# Reading a minibinder's interface with a bacterial regulator

Our target is a putative transcriptional regulator from bacteria, and the chain we have may be just one domain of it.

Here is the target: MQTLTSAQVTDLKAKLFRGFADPSRLSILNALRKGSLTVGKIVKATNLSQSNASNHLACLRDCGLVTRSQKGNFVYYQLSDERVAALLNLADELLADSAKGVYECTRYEVSETEK

And here is our starting minibinder, 94 residues long: NKEEEEALAGLRGYMEENKNFKSAEKVADDVDNLLLQIVTDVGVNERIKERIYSAFAEYYTKEQMREIFEELLKNKDLHEGVRRIVEFALRRLS

In silico complex, binder last:
Amino acid sequence: MQTLTSAQVTDLKAKLFRGFADPSRLSILNALRKGSLTVGKIVKATNLSQSNASNHLACLRDCGLVTRSQKGNFVYYQLSDERVAALLNLADELLADSAKGVYECTRYEVSETEK
Amino acid sequence: NKEEEEALAGLRGYMEENKNFKSAEKVADDVDNLLLQIVTDVGVNERIKERIYSAFAEYYTKEQMREIFEELLKNKDLHEGVRRIVEFALRRLS
């Protein structure tokens, strides 16, 4: 069990949310909410290219949002924890209440490019 | 490394179970997935390309390998890493 400062937790939370902050990665995470899938089935479920799915899966594994397991001859990918699914559920609920505000916000698009 | 050994064991296990395939298209779909998981988790380098070729050559004839790999190349959106593995193997078969 690690002991972390408040600042270290804040930095880790930012990294965690950056893992979610991509439509393709969210599409993969949504596909995995129903259960584990091989990379080939993820490609089919998300309509991503093989390259995009592969690259985003690697990112999701590195960020700790997805794990892999060997089952027989194939590798299956799954959400790392039920709480990942719970976060996605809460995001869905939040959007149901406030999607208009999120849709109309442009602040983060401009700030990202000026650094 | 462990992921590499597991992936190659999975590939060999698949080929052991499918030595006498009837449909190259069905096998190619599964092989695509197996190769894609290798490039996703392990990556592509000269050593892994050689090991993959050797695994295929252990279980399949040159003609069977060519059938599978040519079927894979019909997919114009094949992952570049998978394409490199397949093209390396086809050059070895020539």
């Amino acid at each position: 069990m690690q002991t972390l400062t408040s600042a270290q937790v804040t930095d880790l939370k930012a990294k965690l949310f950056r893992g979610f902050a991509d439509p393709s990665r969210l599409s993969i995470l949504n596909a995995l909410r129903k259960g584990s899938l091989t990379v080939g089935k993820i490609v089919k479920a998300t309509n991503l290219s093989q390259s995009n799915a592969s690259n985003h899966l690697a990112c999701l594994r590195d960020c700790g949002l997805v794990t892999r397991s060997q089952k027989g001859n194939f590798v299956y990918y799954q959400l790392s924890d039920e709480r990942v699914a719970a976060l996605l559920n809460l995001a869905d609920e939040l959007l149901a209440d406030s999607a208009k505000g999120v849709y109309e916000c442009t602040r983060y698009e401009v700030s990202e490019t000026e650094k | 490394n462990k992921e590499e050994e597991e992936a190659l064991a999975g590939l060999r296990g698949y080929m052991e179970e499918n030595k006498n395939f009837k449909s190259a298209e069905k096998v190619a779909d599964d092989v695509d997935n197996l190769l894609l998981q290798i490039v996703t988790d392990v990556g592509v380098n000269e050593r892994i390309k050689e090991r993959i070729y050797s695994a295929f050559a252990e279980y399949y004839t040159k003609e069977q390998m060519r059938e599978i790999f040519e079927e894979l190349l019909k997919n114009k959106d094949l992952h570049e890493g998978v394409r490199r593995i397949v093209e390396f193997a086809l050059r070895r078969l020539s």

The target's site combines helical residues, including Val39, Gly40, Lys44, Gln50 and Ser54, with the strand residues Arg68, Phe74, Val75 and Tyr77. Its loops contribute Thr38 and Asn73. The binder meets this surface mainly through helix 2, with help from helix 1 and a loop.

Every structure and outcome here is computed, with no experimental measurement behind it. In each round, a script makes a mutation in the best design so far, which we call the incumbent.

## Round 1: T40D

We begin on binder helix 2, where Thr40 rests against the target's Ser54 and hydrogen-bonds to it. With T40D, the binder ends up binding far worse in the prediction. No reliable bound arrangement emerges, so we can only infer a reason: a charged carboxylate may be costly to pull out of water here.

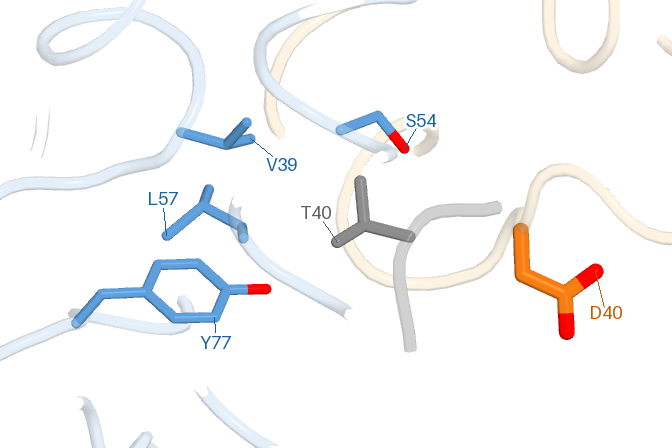
T40D is laid onto the incumbent's pose, with the old side chain gray, the new one orange, and target residues Val39, Ser54, Leu57 and Tyr77 blue. Here and below, any dashes link polar atoms that lie close in one sampled model; a bond that most other predictions lack is treated as absent in the text.

## Round 2: D41E

Next door, binder Asp41 forms salt bridges with the target's Arg61 and Arg68 and a hydrogen bond with its Tyr77. For the D41E variant, the predicted strength of binding shrinks. Glutamate keeps the links to Arg68 and Tyr77 and reaches target Val75, but loses Arg61. The charge is unchanged, so the extra length probably places it less well.

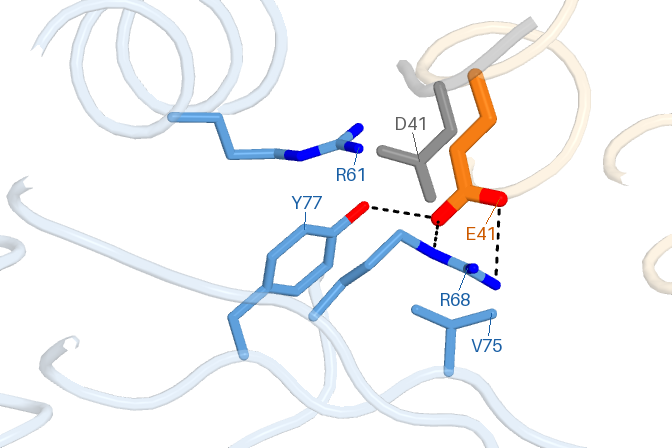
D41E is shown with target residues Arg61, Arg68, Val75 and Tyr77.

## Round 3: T40I

We return to binder Thr40, where T40I removes the hydroxyl that bonds to target Ser54. Predicted affinity goes sharply up, and this becomes the incumbent.

Isoleucine lies against the target's Val39 as well as Ser54. Elsewhere, binder Gln37 shifts its hydrogen bond from the backbone of target Val75 to Tyr77, and binder Asp41 loses its salt bridge to target Arg61. Isoleucine branches like threonine but offers more nonpolar surface, which likely suits Val39. That reading also fits the aspartate result.

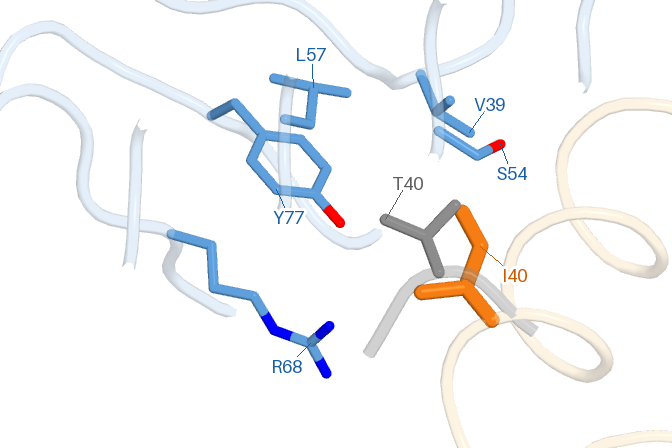
T40I is shown with target residues Val39, Ser54, Leu57, Arg68 and Tyr77.

## Round 4: Q37N

Binder Gln37, on helix 2, now sits against the target's Val75 and Tyr77, hydrogen-bonding to the latter. With Q37N, the binder ends up with far weaker predicted binding. Its placement is uncertain. Asparagine has the same amide but is a carbon shorter, so it may fall short of those partners.

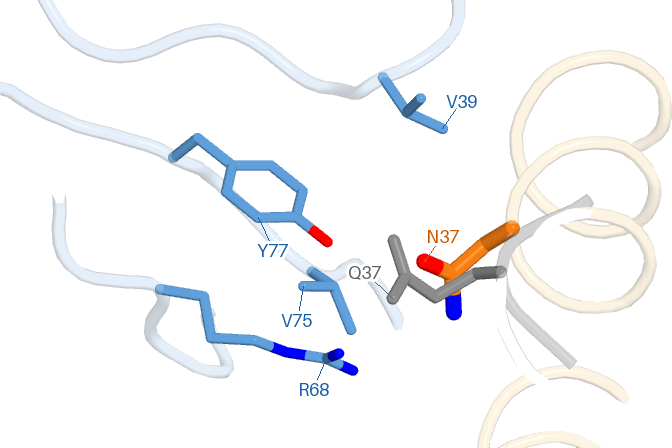
Q37N is shown with target residues Val39, Arg68, Val75 and Tyr77.

## Round 5: G10N

Over on helix 1, binder Gly10 only grazes target Asn73. For the G10N variant, the computed strength of binding holds about level, and we keep the incumbent. Asparagine hydrogen-bonds to the target's Gln70 and leans on Asn73. Why no gain? Perhaps these contacts only repay the cost of taking polar groups away from water.

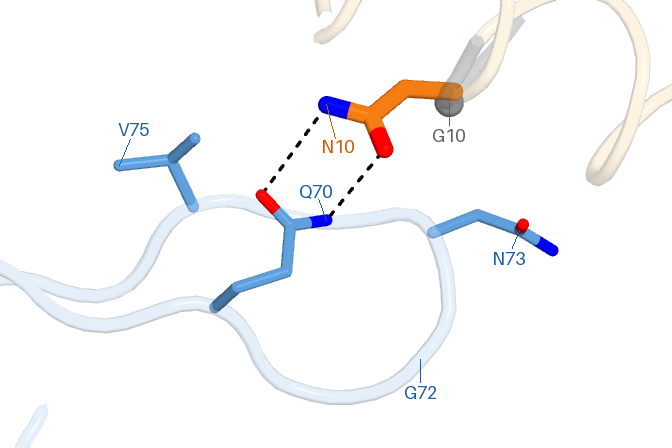
G10N is shown with target residues Gln70, Gly72, Asn73 and Val75.

## Round 6: D41L

Binder Asp41 still pairs with target Arg68, and D41L replaces its carboxylate with a hydrocarbon branch. Predicted affinity goes steeply down. We have no dependable complex to inspect, but leucine cannot form a salt bridge, and leaving the arginine without that partner is a plausible cause.

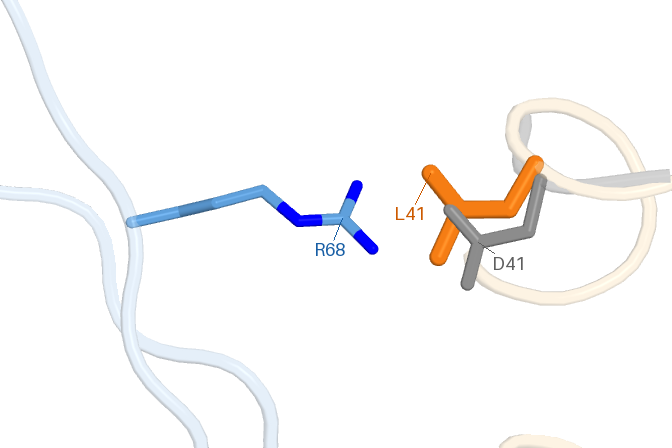
D41L is laid onto the incumbent's pose beside target Arg68.

## Round 7: Q37Y

Now an aromatic ring replaces binder Gln37, the neighbor of target Val75 and Tyr77. As for this mutation, Q37Y, the binder is predicted to end up binding far worse. It finds no convincing position on the target. A rigid ring may be unable to follow glutamine's path to Tyr77.

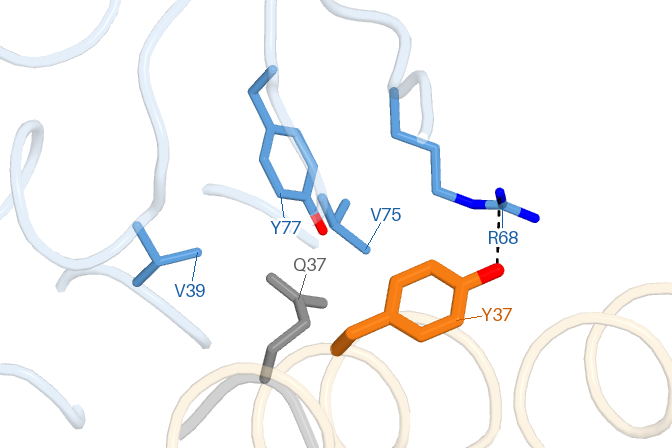
Q37Y is shown with target residues Val39, Arg68, Val75 and Tyr77.

## Round 8: G10Y

Binder Gly10, which just brushes target Asn73, receives a large side chain. For the G10Y variant, the expected strength of binding falls. Yet tyrosine hydrogen-bonds to the target's Gln70 and presses against both Gln70 and Val75. These contacts don't explain the loss, though fitting in so much bulk may carry a cost.

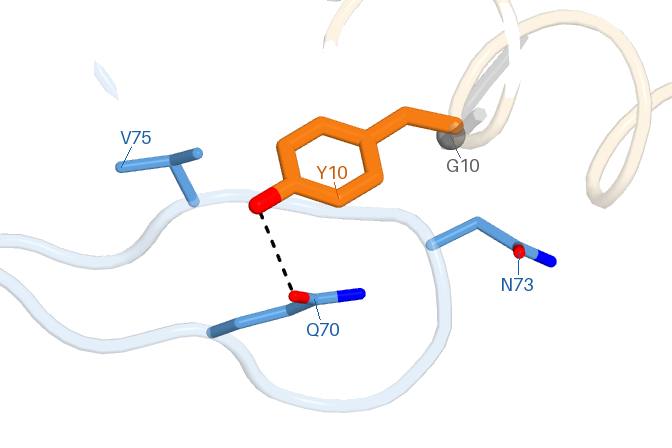
G10Y is shown with target residues Gln70, Asn73 and Val75.

## Round 9: Q37H

Q37H puts a small polar ring where binder Gln37 meets target Val75 and Tyr77. The affinity prediction comes back far lower, with a complex too uncertain to read. Histidine can make hydrogen bonds, but probably not with the reach and angle that glutamine offers.

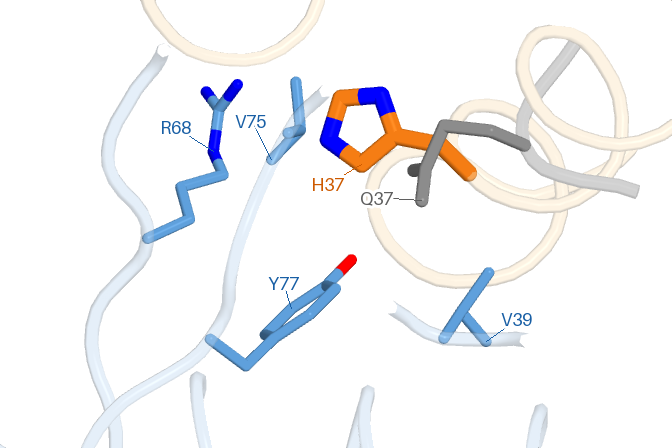
Q37H is shown with target residues Val39, Arg68, Val75 and Tyr77.

## Round 10: D30Q

Binder Asp30, earlier in helix 2, lies against target Phe74. With the longer, neutral side chain of D30Q, the binder ends up far worse in modelled binding. No trustworthy arrangement results. Aspartate has no salt bridge to the target to lose, so its compact size may be what matters.

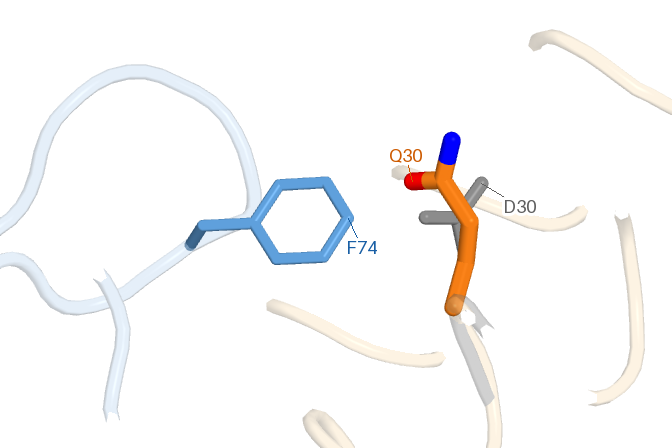
D30Q is laid onto the incumbent's pose beside target Phe74.

## Round 11: Q37R

Binder Gln37, bonded to target Tyr77 and touching Val75, now becomes a long, positive arginine. For the Q37R variant, the predicted strength of binding shrinks drastically. We cannot assign contacts with confidence. Repulsion from target Arg68 could contribute, but neutral replacements also fare badly, so poor fit is the broader inference.

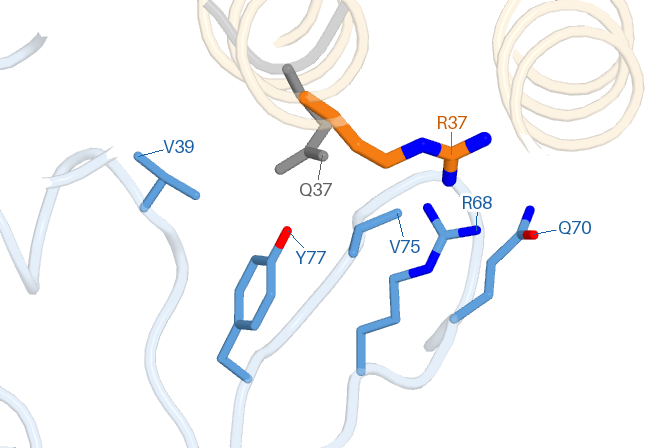
Q37R is shown with target residues Val39, Arg68, Gln70, Val75 and Tyr77.

## Round 12: D30E

D30E keeps the charge of binder Asp30, beside target Phe74, and adds a carbon. Computed affinity goes a long way down. Glutamate still touches Phe74, so the contacts leave the drop unexplained. Together with glutamine, it suggests that extra length is unwelcome whether charged or neutral.

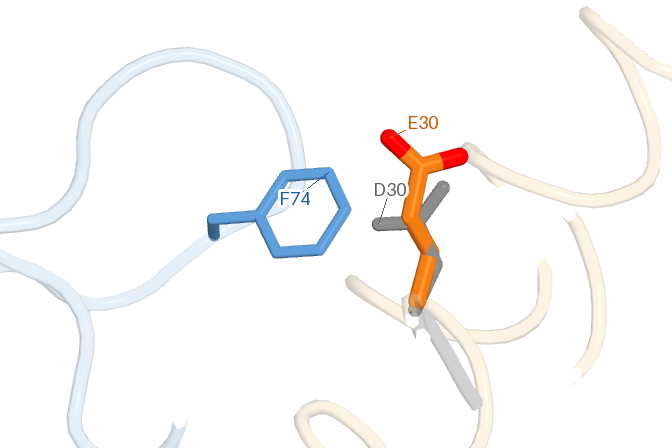
D30E is shown with target Phe74.

## Round 13: N33D

Binder Asn33, on helix 2, hydrogen-bonds to the target's Thr38 and to the backbone of its Gly40. With N33D, the binder ends up binding better in the prediction, and the new incumbent carries T40I/N33D.

Aspartate keeps those bonds and also settles against target Gly40 and Phe74. Its shape is nearly the same as asparagine's, but a carboxylate is a stronger hydrogen-bond acceptor. That likely suits a spot offering a hydroxyl and a backbone NH.

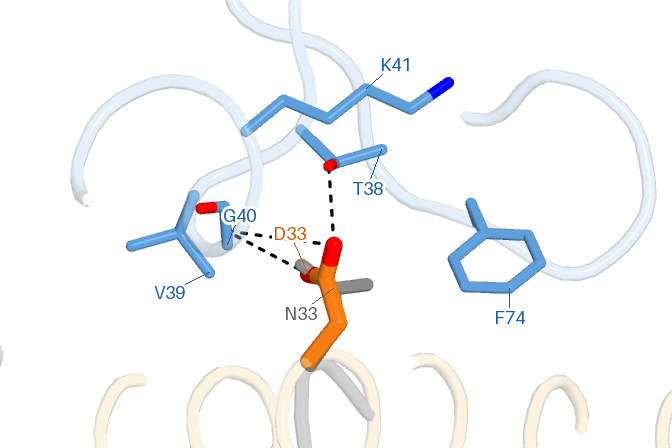
N33D is shown with target residues Thr38, Val39, Gly40, Lys41 and Phe74.

## Round 14: D33Q

We now swap binder Asp33, with its bonds to target Thr38 and Gly40, for a longer amide. For the D33Q variant, the modelled strength of binding drops greatly. Glutamine keeps the Thr38 bond and touches target Phe74, but loses Gly40. Binder Asp29 also loses its salt bridge with target Lys44. The longer chain may miss the backbone and nudge the helix out of place.

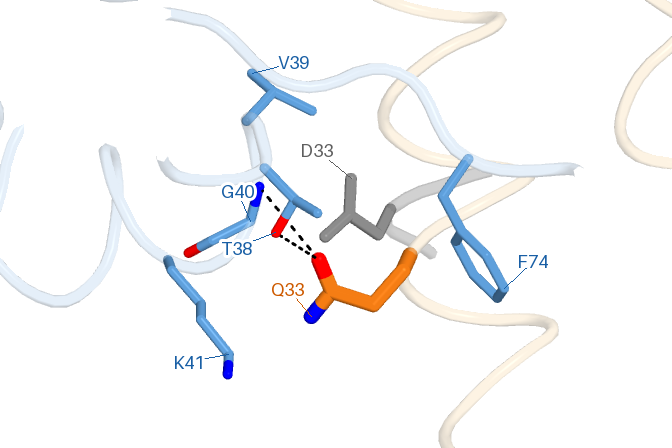
D33Q is shown with target residues Thr38, Val39, Gly40, Lys41 and Phe74.

## Round 15: Y14S

On helix 1, binder Tyr14 rests on the target's Asn73 and Phe74. Y14S keeps a hydroxyl but removes the ring. Predicted affinity comes out much lower, and the binder has no reliable placement. Serine is presumably too small to cover the surface that tyrosine does.

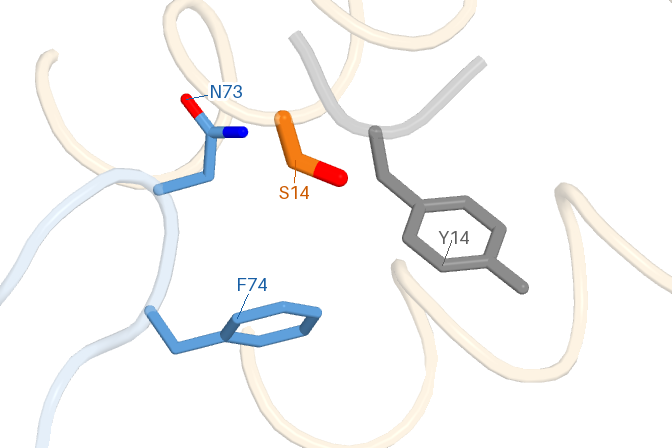
Y14S is shown with target residues Asn73 and Phe74.

## Round 16: D30L

Binder Asp30 touches the nonpolar target residue Phe74, so what happens when it becomes nonpolar too? With D30L, the binder ends up with far poorer predicted binding. There is no credible complex to examine. Leucine, like glutamine and glutamate, is bulkier than aspartate, so limited room remains a possible explanation.

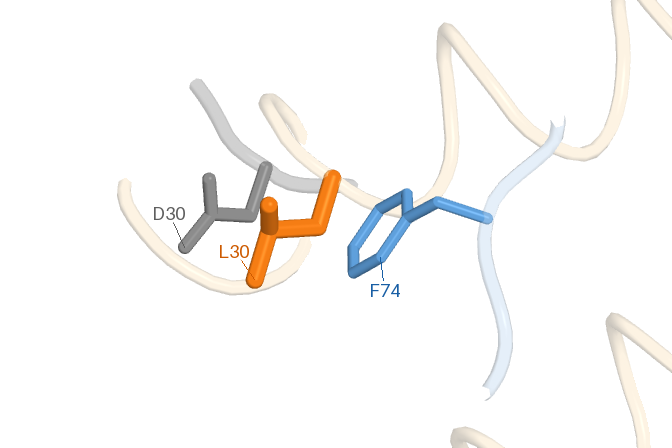
D30L is shown with target Phe74.

## Round 17: G10T

Binder Gly10, in faint contact with target Asn73, becomes threonine. For the G10T variant, the predicted strength of binding shrinks severely, and the bound geometry is uncertain. Threonine branches right beside the backbone, which may crowd this spot more than asparagine or tyrosine does. Those belong to the earlier incumbent, though, so the comparison is imperfect.

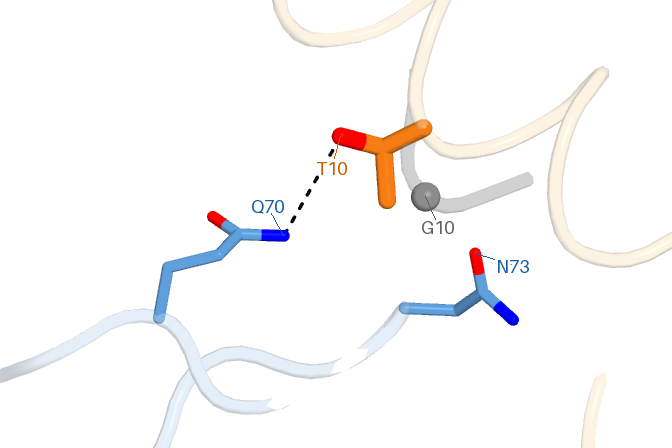
G10T is shown with target residues Gln70 and Asn73.

## Round 18: D33L

D33L puts a similarly branched but nonpolar side chain where binder Asp33 bonds to target Thr38 and Gly40. Expected affinity goes sharply down. We get no firm placement, but leucine's side chain cannot accept hydrogen bonds and would likely leave the target's donors unsatisfied.

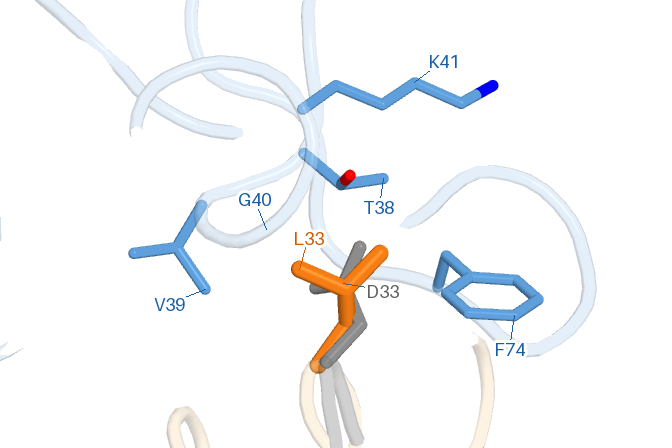
D33L is laid onto the incumbent's pose with target residues Thr38, Val39, Gly40, Lys41 and Phe74.

## Round 19: Q37Y

Tyrosine again replaces binder Gln37 against target Val75 and Tyr77, now with Asp33 in the binder. With Q37Y in this setting, the binder ends up binding far worse in the prediction.

This time we can read the contacts. Tyrosine lies against target Arg68 and Val75, and binder Asp33 gains packing against target Thr38. But position 37 no longer touches or bonds to Tyr77, which supports the idea that glutamine's fit there is hard to replace.

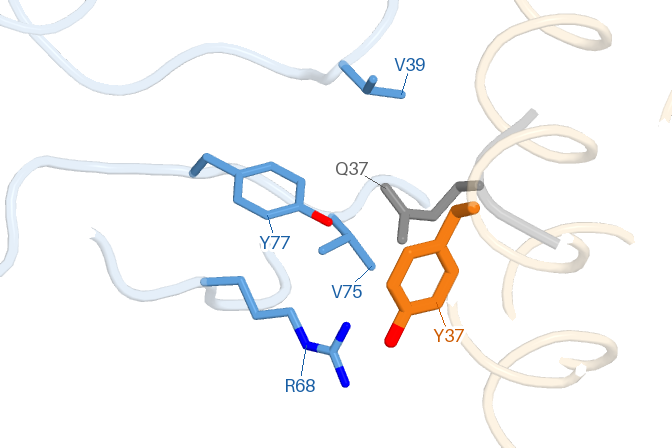
Q37Y is shown with target residues Val39, Arg68, Val75 and Tyr77.

## What this target wants from a binder

The best design overall is T40I/N33D. It is predicted to bind far better than the start, and its interface is modelled with confidence.

Here is its sequence: NKEEEEALAGLRGYMEENKNFKSAEKVADDVDDLLLQIVIDVGVNERIKERIYSAFAEYYTKEQMREIFEELLKNKDLHEGVRRIVEFALRRLS

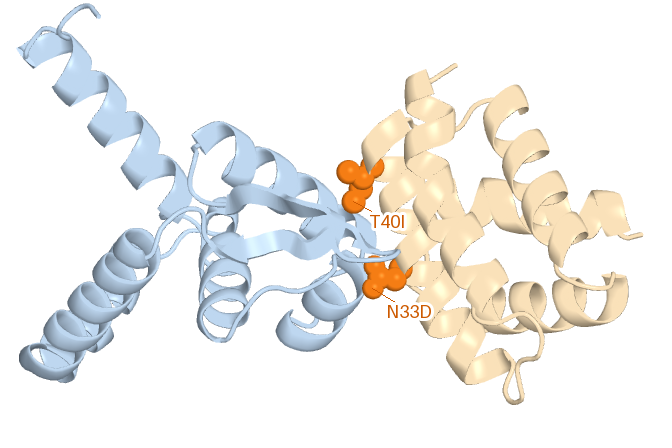
The whole final complex is shown with the target pale blue, the binder pale orange, and the T40I/N33D side chains as orange spheres.

The predictions favor a binder whose helix 2 carries most of the interface. At binder position 40, they favor nonpolar isoleucine against target Val39 and Ser54. At 33, they favor a short acceptor, with aspartate the best tried, for target Thr38 and the Gly40 backbone. Glutamine at 37 suits target Val75 and Tyr77, while aspartate at 41 pairs with target Arg68. Around target Phe74, they favor keeping the binder's compact Asp30 and the ring of its Tyr14.

Other contacts go untested. Binder Asp29 pairs with target Lys44, binder Leu34 touches target Phe74, and the binder's Asp32, Leu36 and His79 gather around target Gln50.

What should we avoid in the binder? The predictions argue against aspartate at 40, longer or nonpolar replacements for the aspartates at 30, 33 and 41, and every substitute tried at 37. Position 10 tolerates asparagine, but disfavors tyrosine and especially threonine. Across this surface, they favor matching each side chain's length and chemistry to its partner over simply adding contacts.